# Reworking a nanobody, residue by residue, against carboxypeptidase regulatory-like domain-containing protein

The target is carboxypeptidase regulatory-like domain-containing protein, and the sequence below may be one domain of it.

Target: MTWITLFGVAIVVPALYHYPKAYATPVHAHDRACSVASLKGTYAFRRTGVNNVAGGPIAQIGIAVFNGDGTRGPIRTSRSTNGEIRDWTDVPPSGSYTVDPDCTGSFFDADGTKSNNVVVLDGGKRFFLLSVAPDTITVEEGHRFEGAD

Starting nanobody, numbered sequentially from its first residue: QVQLVETGGGLVQTGGSLRLSCKASGRYFSRLAYGWFRQAPGKERDFVAKIYSSGKITTYADSVKGRFTISRDNASNMVYLLMNNLKPEDTAVYYCAADASNYDGRLIEGEVDYWGQGTQVTVSS

Co-folded model of the target and the binder:
């Protein structure tokens, strides 16, 4: 019980030995370490949920390119927001991303605002995204379908 | 969810100045990127300027760079376009635009979530 060690001066703190380092230890770092290079190539994605800032329920599909260096490539996408269709639209490259060794990371807008959290799967062949924008409840998944080169 | 109302258009002589205003109604003002677009008669709607949600990054079309300034005031929910050294080529309907996309608030016409009604700017020679 590591919280016992909070009462005094320099008590030898067995907390380091009583807690498995699973919370801080990247189990993935030994076998499946990730980096920004894990997201490289062309991915098909779909996104669903509710974006009340944009007008309600949303469904979206597209193709996204990741450069494998923390920069995002172009997107071609089509979206329905509460039944209002936006047909195929090309979106130029913008923003950035991070991927930590534990295969979690984040996406950022060009101005540095965090827009999504990401989990990278299968060595980078798949990902899940969660929007962190307020009043937005959307998830996205992506699947690489063209090689990383 | 968000309504945008432009004001400040009008008739001005070449070399003159105008300031357009865009009042945004609804919550989330500080979370949106905003921009200005313009459409001359018989032409496509063209990008003019954008300001990101942080207010720290602005971008401009080449044709207006150095002459136009976009700004925002989160306390009053206002977006502005200051237009200096106006030219006849600047004559257009000017539209305020807002974007709530999770892909960078890019203010590309296909990704704009809300449009204003437009305000006419006419630059006489």
């Amino acid at each position: 019980m590591t919280w016992i060690t909070l009462f005094g001066v320099a008590i030898v703190v067995p907390a380091l030995y009583h807690y498995p380092k699973a919370y801080a230890t990247p189990v993935h770092a030994h076998d499946r370490a990730c980096s920004v290079a894990s997201l490289k190539g062309t991915y098909a994605f779909r996104r669903t949920g509710v974006n009340n800032v944009a007008g309600g329920p949303i469904a979206q599909i597209g193709i996204a390119v990741f450069n494998g260096d923390g920069t995002r490539g172009p997107i071609r996408t089509s979206r329905s927001t509460n039944g209002e269709i936006r047909d195929w639209t090309d979106v130029p490259p913008s923003g950035s991303y991070t991927v930590d060794p534990d295969c979690t990371g984040s996406f950022f807008d060009a101005d540095g605002t965090k827009s999504n959290n990401v989990v990278v799967l299968d060595g980078g062949k798949r990902f899940f995204l969660l929007s962190v924008a307020p009043d937005t409840i959307t998830v996205e998944e992506g699947h690489r379908f063209e090689g990383a080169d | 969810q968000v309504q945008l109302v432009e004001t400040g258009g009008g008739l001005v002589q070449t070399g003159g100045s105008l300031r357009l205003s865009c009042k945004a109604s609804g919550r989330y003002f500080s979370r949106l990127a905003y921009g200005w677009f313009r459409q001359a008669p018989g032409k496509e709607r063209d990008f003019v300027a954008k300001i990101y949600s942080s207010g720290k990054i602005t971008t401009y079309a080449d044709s207006v760079k150095g002459r136009f300034t976009i700004s925002r005031d989160n306390a009053s929910n206002m977006v502005y376009l200051l237009m200096n050294n106006l030219k006849p080529e600047d004559t257009a309907v000017y539209y305020c635009a807002a974007d709530a996309s999770n892909y960078d608030g890019r203010l590309i016409e296909g990704e704009v979530d809300y449009w204003g009604q437009g305000t006419q700017v006419t630059v006489s020679s």

Everything here is computed rather than measured: the complexes are modelled, and the effect of each change is inferred from how favorably a structure prediction model rates the interface.

## 1. N102D

The first change is in CDR3, the long third loop of the nanobody. Binder Asn102 lies against target Arg47 and hydrogen-bonds to target Ser131. N102D swaps its neutral amide for a negatively charged carboxylate.

Variant N102D has a predicted target affinity similar to that of the reference, which stays as it was. In the model, Asp102 forms a salt bridge with Arg47 and hydrogen bonds with target Asn51 and Thr138. Two contacts of neighboring binder residues disappear, though: Arg106 is no longer near target Arg72, and Glu111 leaves target Val91. An acid suits an arginine, but the gain may simply be offset elsewhere.

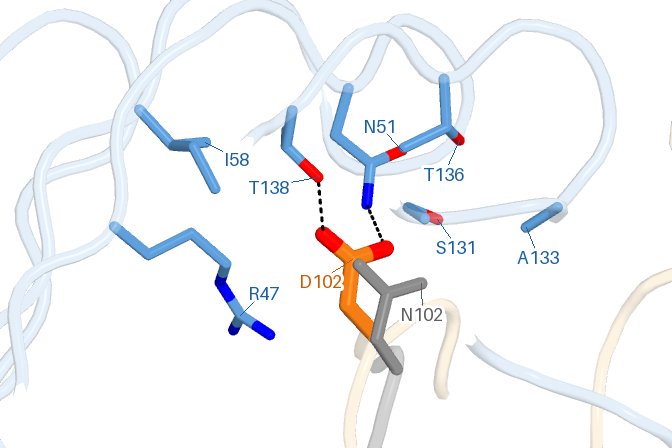
Close-up of N102D, with the old side chain in gray, the new one in orange and target residues, including Arg47, Asn51, Ser131 and Thr138, in blue. Only one of the repeated predictions is pictured each time, with dashes for its possible hydrogen bonds; the description keeps to bonds found in a majority of the models.

## 2. Y28F/I108F

This variant makes two changes. Tyr28, in CDR1, rests against target Val53 and Asp135 and hydrogen-bonds to Asp135; Y28F removes its hydroxyl. Ile108, in CDR3, sits on target Val91 and Pro92; I108F replaces it with a larger aromatic ring.

For the binder in complex with the target, Y28F/I108F is predicted to be an affinity-neutral change, and the reference is kept. Phe28 loses the hydrogen bond but still covers Val53 and Asp135, and adds Asn52. Phe108 keeps both of its neighbors. Binder Arg31 gains a salt bridge with Asp135, while binder Asp104 loses hydrogen bonds to target Ser94 and Asp109. These gains and losses plausibly cancel, but the pair can't show what either change does alone.

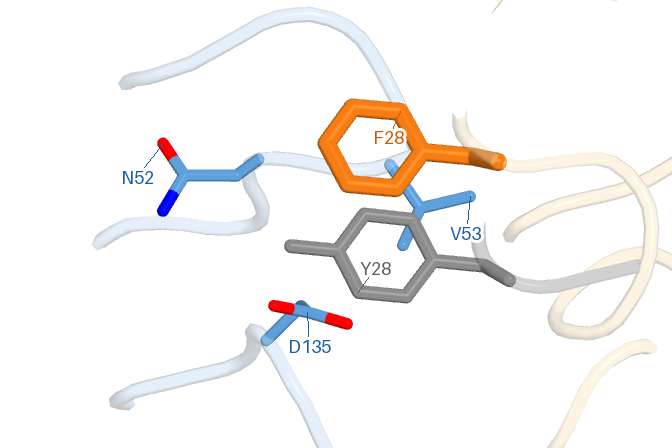
Close-up of Y28F, with target residues Asn52, Val53 and Asp135.

## 3. A100N

Ala100, in CDR3, is a small nonpolar residue tucked against target Val53 and Ala54. A100N puts a larger, polar amide there.

I'd call A100N a loser for binding the target, as far as the prediction goes, and the reference is unchanged. The model can't place Asn100 with any confidence, so no new contacts can be read from it. The likely reason is that a polar side chain is a poor match for a nonpolar patch that alanine suits.

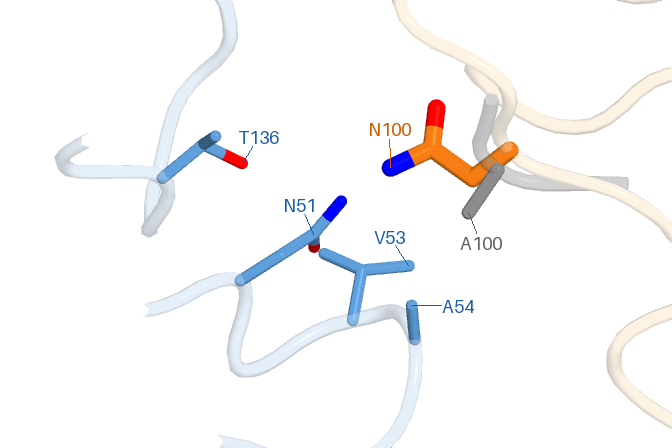
Close-up of A100N, with target residues Asn51, Val53, Ala54 and Thr136.

## 4. V112Y

Val112, also in CDR3, contributes through its backbone, which hydrogen-bonds to target Arg86. V112Y leaves that backbone in place but adds a large aromatic side chain.

With V112Y installed, the binder is expected to prove an inferior binder, so the reference stands. The position of Tyr112 is uncertain in the model, and the link to Arg86 is no longer seen. Since any residue but proline could offer the same backbone, the added bulk is the likelier problem.

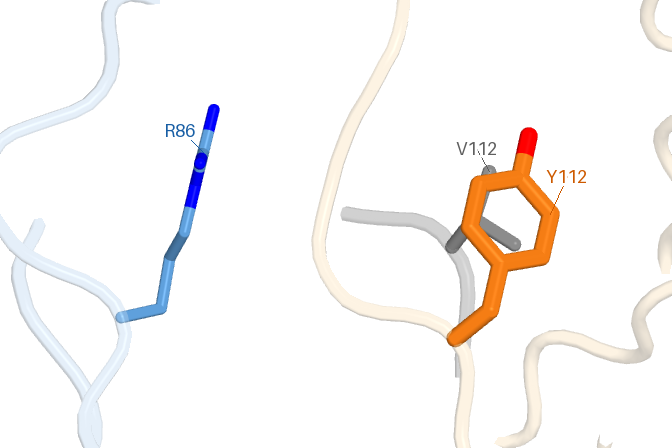
Close-up of V112Y, with target residue Arg86.

## 5. I108V

Position 108 comes up again, this time alone. Ile108 sits against target Val91 and Pro92, and I108V trims it slightly while keeping it nonpolar.

Variant I108V has a higher predicted target affinity than the reference, and becomes the new reference. The contacts don't explain why. Val108 only grazes Thr89, Asp90, Val91 and Pro92, and binder Gln1, Asn102 and Tyr103 each lose a contact. The one listed gain is a hydrogen bond from the backbone of binder Glu111 to target Arg79.

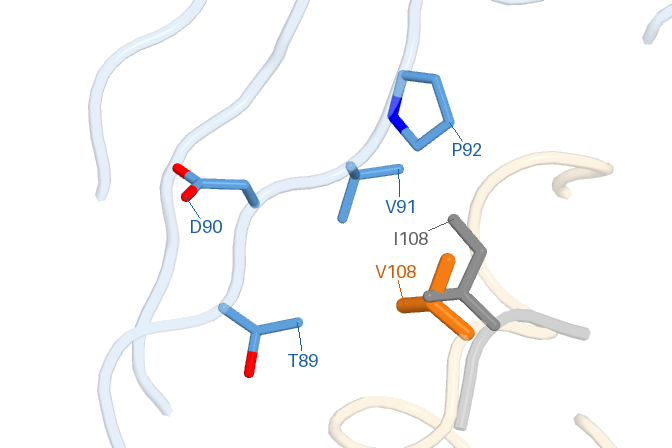
Close-up of I108V, with target residues Thr89, Asp90, Val91 and Pro92.

## 6. N102F/E111V

Two CDR3 residues change together. In the current reference, Asn102 has only a glancing contact with target Asp109, and N102F makes it a large aromatic. Glu111 forms a salt bridge with target Arg79 and a backbone hydrogen bond to the same residue; E111V replaces its acid with a small nonpolar side chain.

For the binder in complex with the target, N102F/E111V is predicted to be an affinity-reducing change, and the I108V design remains the reference. Phe102 finds target Val53 and Ala133, but Val111 has no salt bridge, and its backbone now bonds to Arg86 instead. Losing the charge pair may contribute, though the two changes can't be separated here.

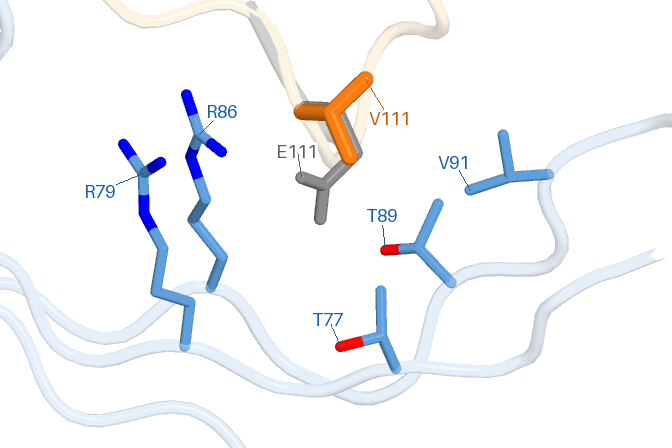
Close-up of E111V, with target residues Thr77, Arg79, Arg86, Thr89 and Val91.

## 7. D113L

Asp113, near the end of CDR3, touches target Ala54 and forms a salt bridge with target Arg79. D113L replaces the acid with a nonpolar side chain of similar size.

I'd call D113L a clear loser for binding the target: the predicted drop is large, and the reference holds. Leu113 has no reliable position in the model. Leucine carries no charge to pair with arginine, which is probably what costs the design so much.

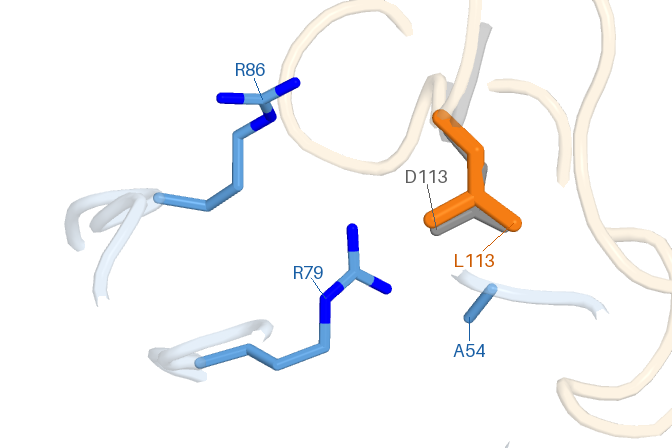
Close-up of D113L, with target residues Ala54, Arg79 and Arg86.

## 8. Y103D/R106I

Both changes are in the middle of CDR3, where the old side chains do little in the current reference: Tyr103 brushes target Asp109, and Arg106 brushes target Val91. Y103D introduces an acid, and R106I a nonpolar branched side chain.

With Y103D/R106I installed, the binder is predicted to prove an inferior binder, and the reference carries on. Locally the new residues look reasonable, as Asp103 forms a salt bridge with target Arg47 and Ile106 settles against Val91. Elsewhere, however, Glu111 loses its backbone bond to Arg79, Asp113 leaves Ala54, and Tyr114 drops a hydrogen bond to the backbone of target Gly55. Those losses may outweigh the gains, and the pair doesn't show which change is to blame.

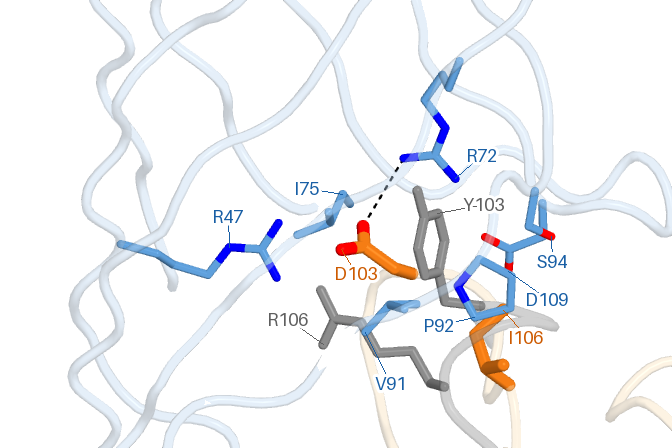
Close-up of Y103D and R106I, with target residues including Arg47, Val91 and Asp109.

## 9. R27N

Arg27, in CDR1, forms a salt bridge with target Asp135. R27N exchanges it for a shorter, neutral side chain.

Variant R27N has a lower predicted target affinity than the reference, which is retained. Asn27 makes no lasting contact with the target, and the only gain is binder Ile57 reaching target Ala110. Asparagine can't supply the positive charge that pairs with Asp135, the likeliest reason for the drop.

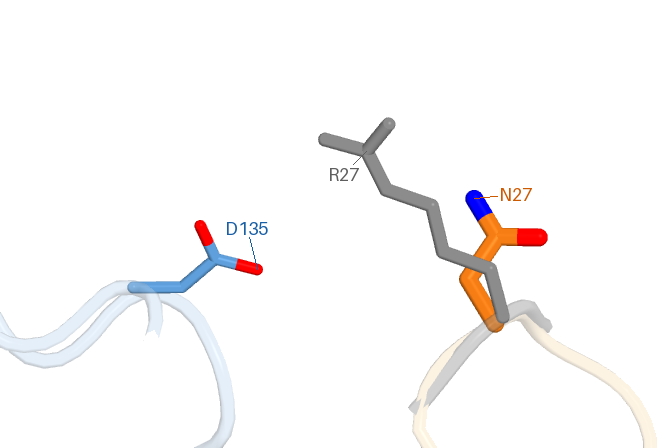
Close-up of R27N, with target residue Asp135.

## 10. E111L

Here Glu111 changes by itself. It holds target Arg79 through both a salt bridge and a backbone hydrogen bond, and E111L replaces the acid with a nonpolar side chain longer than valine.

For the binder in complex with the target, E111L is predicted to be a strongly affinity-enhancing change, and it joins I108V in the new reference. Leu111 keeps the backbone bond to Arg79 and lies against target Thr77, Arg86 and Thr89. Binder Asn102 also gains hydrogen bonds to target Ser115, Asn116 and Ser131, while Arg27 loses its salt bridge with Asp135. Nonpolar contact seems to be worth more here than the lost charge pair.

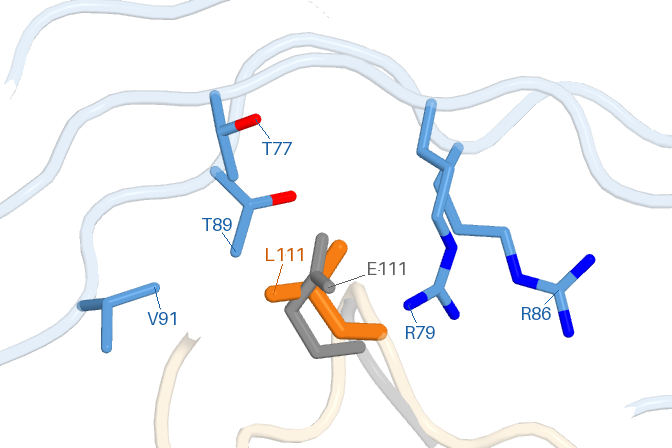
Close-up of E111L, with target residues Thr77, Arg79, Arg86, Thr89 and Val91.

## 11. L32A/L111I

Leu32, in CDR1, covers target Val53, and L32A cuts it back to a stub. Leu111 has the contacts just described, and L111I keeps its size and nonpolar character but moves the branch closer to the backbone.

I'd call L32A/L111I a loser for binding the target, with a large predicted drop, so the reference is untouched. Neither new side chain has a dependable position in the model. Alanine offers less nonpolar surface and isoleucine a different shape, but how the loss divides between them is unknown.

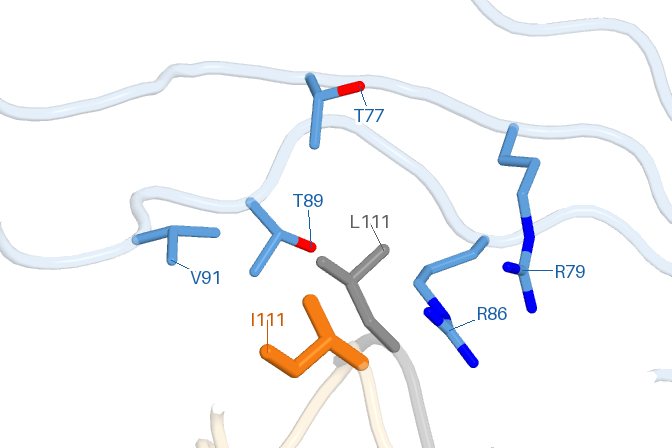
Close-up of L111I, with target residues Thr77, Arg79, Arg86, Thr89 and Val91.

## 12. S54N

Ser54, in CDR2, hydrogen-bonds to target Asp111. S54N keeps the side chain polar but makes it larger.

With S54N installed, the binder is expected to prove an inferior binder, and the reference stays in place. Asn54 hardly meets Asp111, and the hydrogen bond is gone. So are the backbone bonds from Asn102 to Ser115 and Asn116, and one from Tyr114 to the backbone of target Ala54. Asparagine can hydrogen-bond too, so its extra size is the likelier fault.

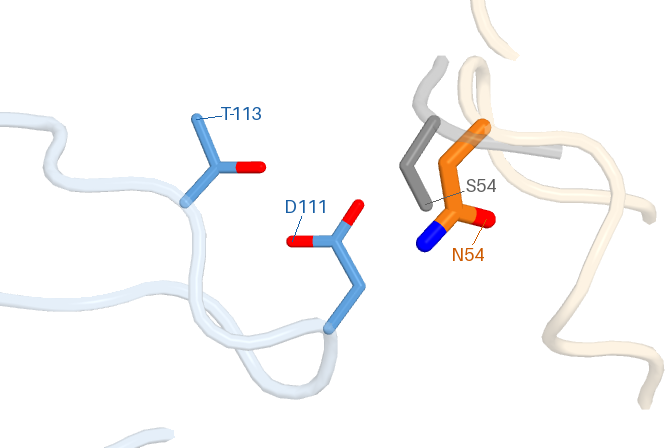
Close-up of S54N, with target residues Asp111 and Thr113.

## 13. Y114W

Tyr114, at the end of CDR3, does two jobs: its ring covers target Val53 and Ala54, and its side chain hydrogen-bonds to the backbone of Val53, Ala54 and Gly55. Y114W keeps an aromatic ring but removes the hydroxyl.

Variant Y114W has a far lower predicted target affinity than the reference, which is kept. Trp114 still covers Val53 and Ala54, but all three hydrogen bonds vanish. Binder Asp104 gains a salt bridge with target Arg72, evidently not enough to compensate. The missing hydroxyl is the probable cause.

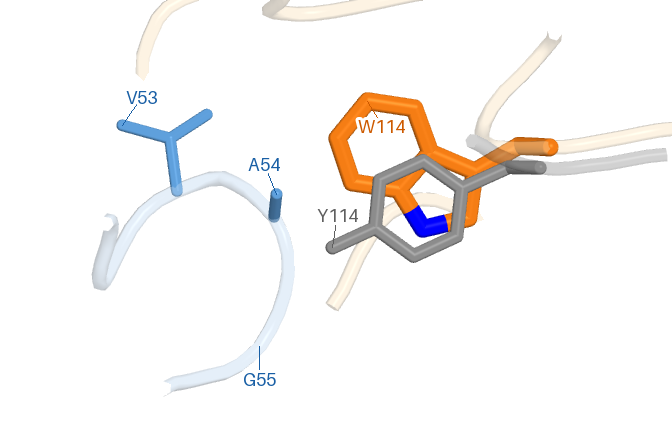
Close-up of Y114W, with target residues Val53, Ala54 and Gly55.

## 14. N102D/G110N

N102D returns in a new background, together with a second CDR3 change. Asn102 now hydrogen-bonds to target Arg47 and Ser131, and its backbone to Ser115 and Asn116. Gly110, with no side chain, just skims target Arg86 and Thr89; G110N gives it a polar amide.

For the binder in complex with the target, N102D/G110N is predicted to be an affinity-enhancing change, and both changes enter the reference. Asp102 forms a salt bridge with Arg47 and hydrogen bonds with Ser131 and Thr138. Asn110 rests on Arg86 and hydrogen-bonds to Thr89 and the backbone of target Asp87. The salt bridge between Arg27 and Asp135 returns as well. New polar contacts at both sites fit the gain, but the pair doesn't say how much each contributes.

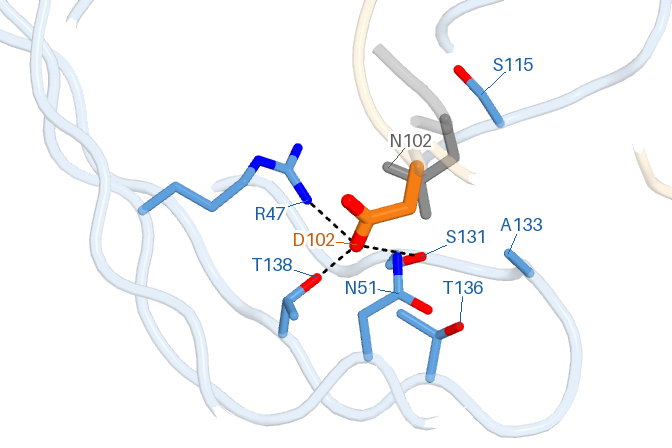
Close-up of N102D, with target residues including Arg47, Ser131, Thr136 and Thr138.

## 15. R106E

Arg106, in CDR3, now forms a salt bridge with target Asp109. R106E reverses its charge.

I'd call R106E neutral for binding the target, on the prediction, and the reference is left alone. Glu106 gives up the salt bridge but lies against Val91 and Ser94 and hydrogen-bonds to Ser94. Around it, Arg27 loses its salt bridge with Asp135, while Arg31 gains a hydrogen bond to the backbone of target Pro134. The new contacts plausibly make up for the old.

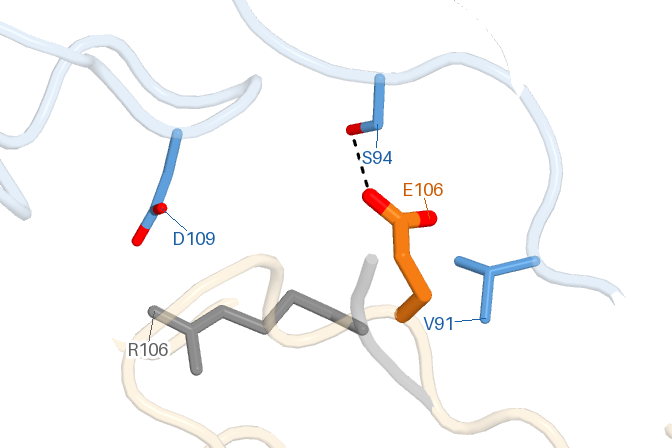
Close-up of R106E, with target residues Val91, Ser94 and Asp109.

## The final design

The best design overall carries N102D, I108V, G110N and E111L, and is predicted to bind far better than the starting nanobody.

Final nanobody: QVQLVETGGGLVQTGGSLRLSCKASGRYFSRLAYGWFRQAPGKERDFVAKIYSSGKITTYADSVKGRFTISRDNASNMVYLLMNNLKPEDTAVYYCAADASDYDGRLVENLVDYWGQGTQVTVSS

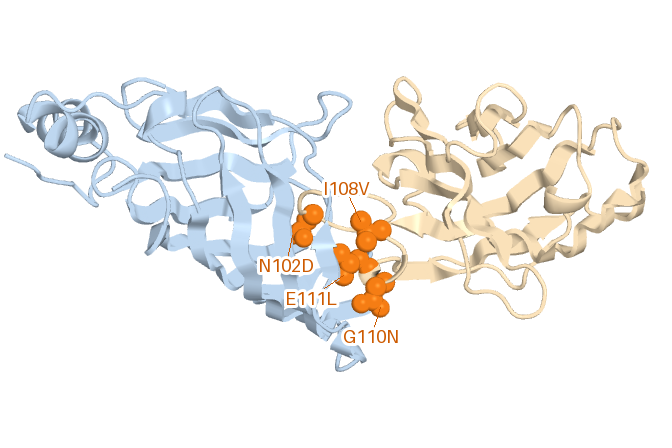
The whole final complex, with the target in pale blue, the binder in pale orange and the side chains that differ from the start shown as orange spheres.

## What this target wants from a binder

The predictions favor a CDR3 that answers the target's arginines with acids in the right places. Asp113, facing Arg79, is the clearest case, since leucine there costs a great deal. Aspartate at 102 suits Arg47, though it was neutral alone and came with a gain only alongside G110N. Acid isn't always best near arginine: at 111, leucine is strongly favored over glutamate, while valine and isoleucine appeared only in losing pairs.

Around Val53 and Ala54, the predictions favor a small nonpolar residue at 100 and a tyrosine at 114, whose ring and hydroxyl both seem to matter. Leucine at 32 fits the same patch, but was tested only in a pair. At 108, valine is preferred to isoleucine for reasons the contacts don't reveal. Position 112 is best kept to valine rather than a bulky aromatic.

Outside CDR3, Ser54 suits Asp111 better than the larger asparagine does, and a positive charge at 27 suits Asp135, although that salt bridge comes and goes even among the better designs. Position 106 looks tolerant, accepting either charge. The changes to avoid are those that put polar groups against the Val53 patch, remove the acid at 113, or strip the hydroxyl from 114.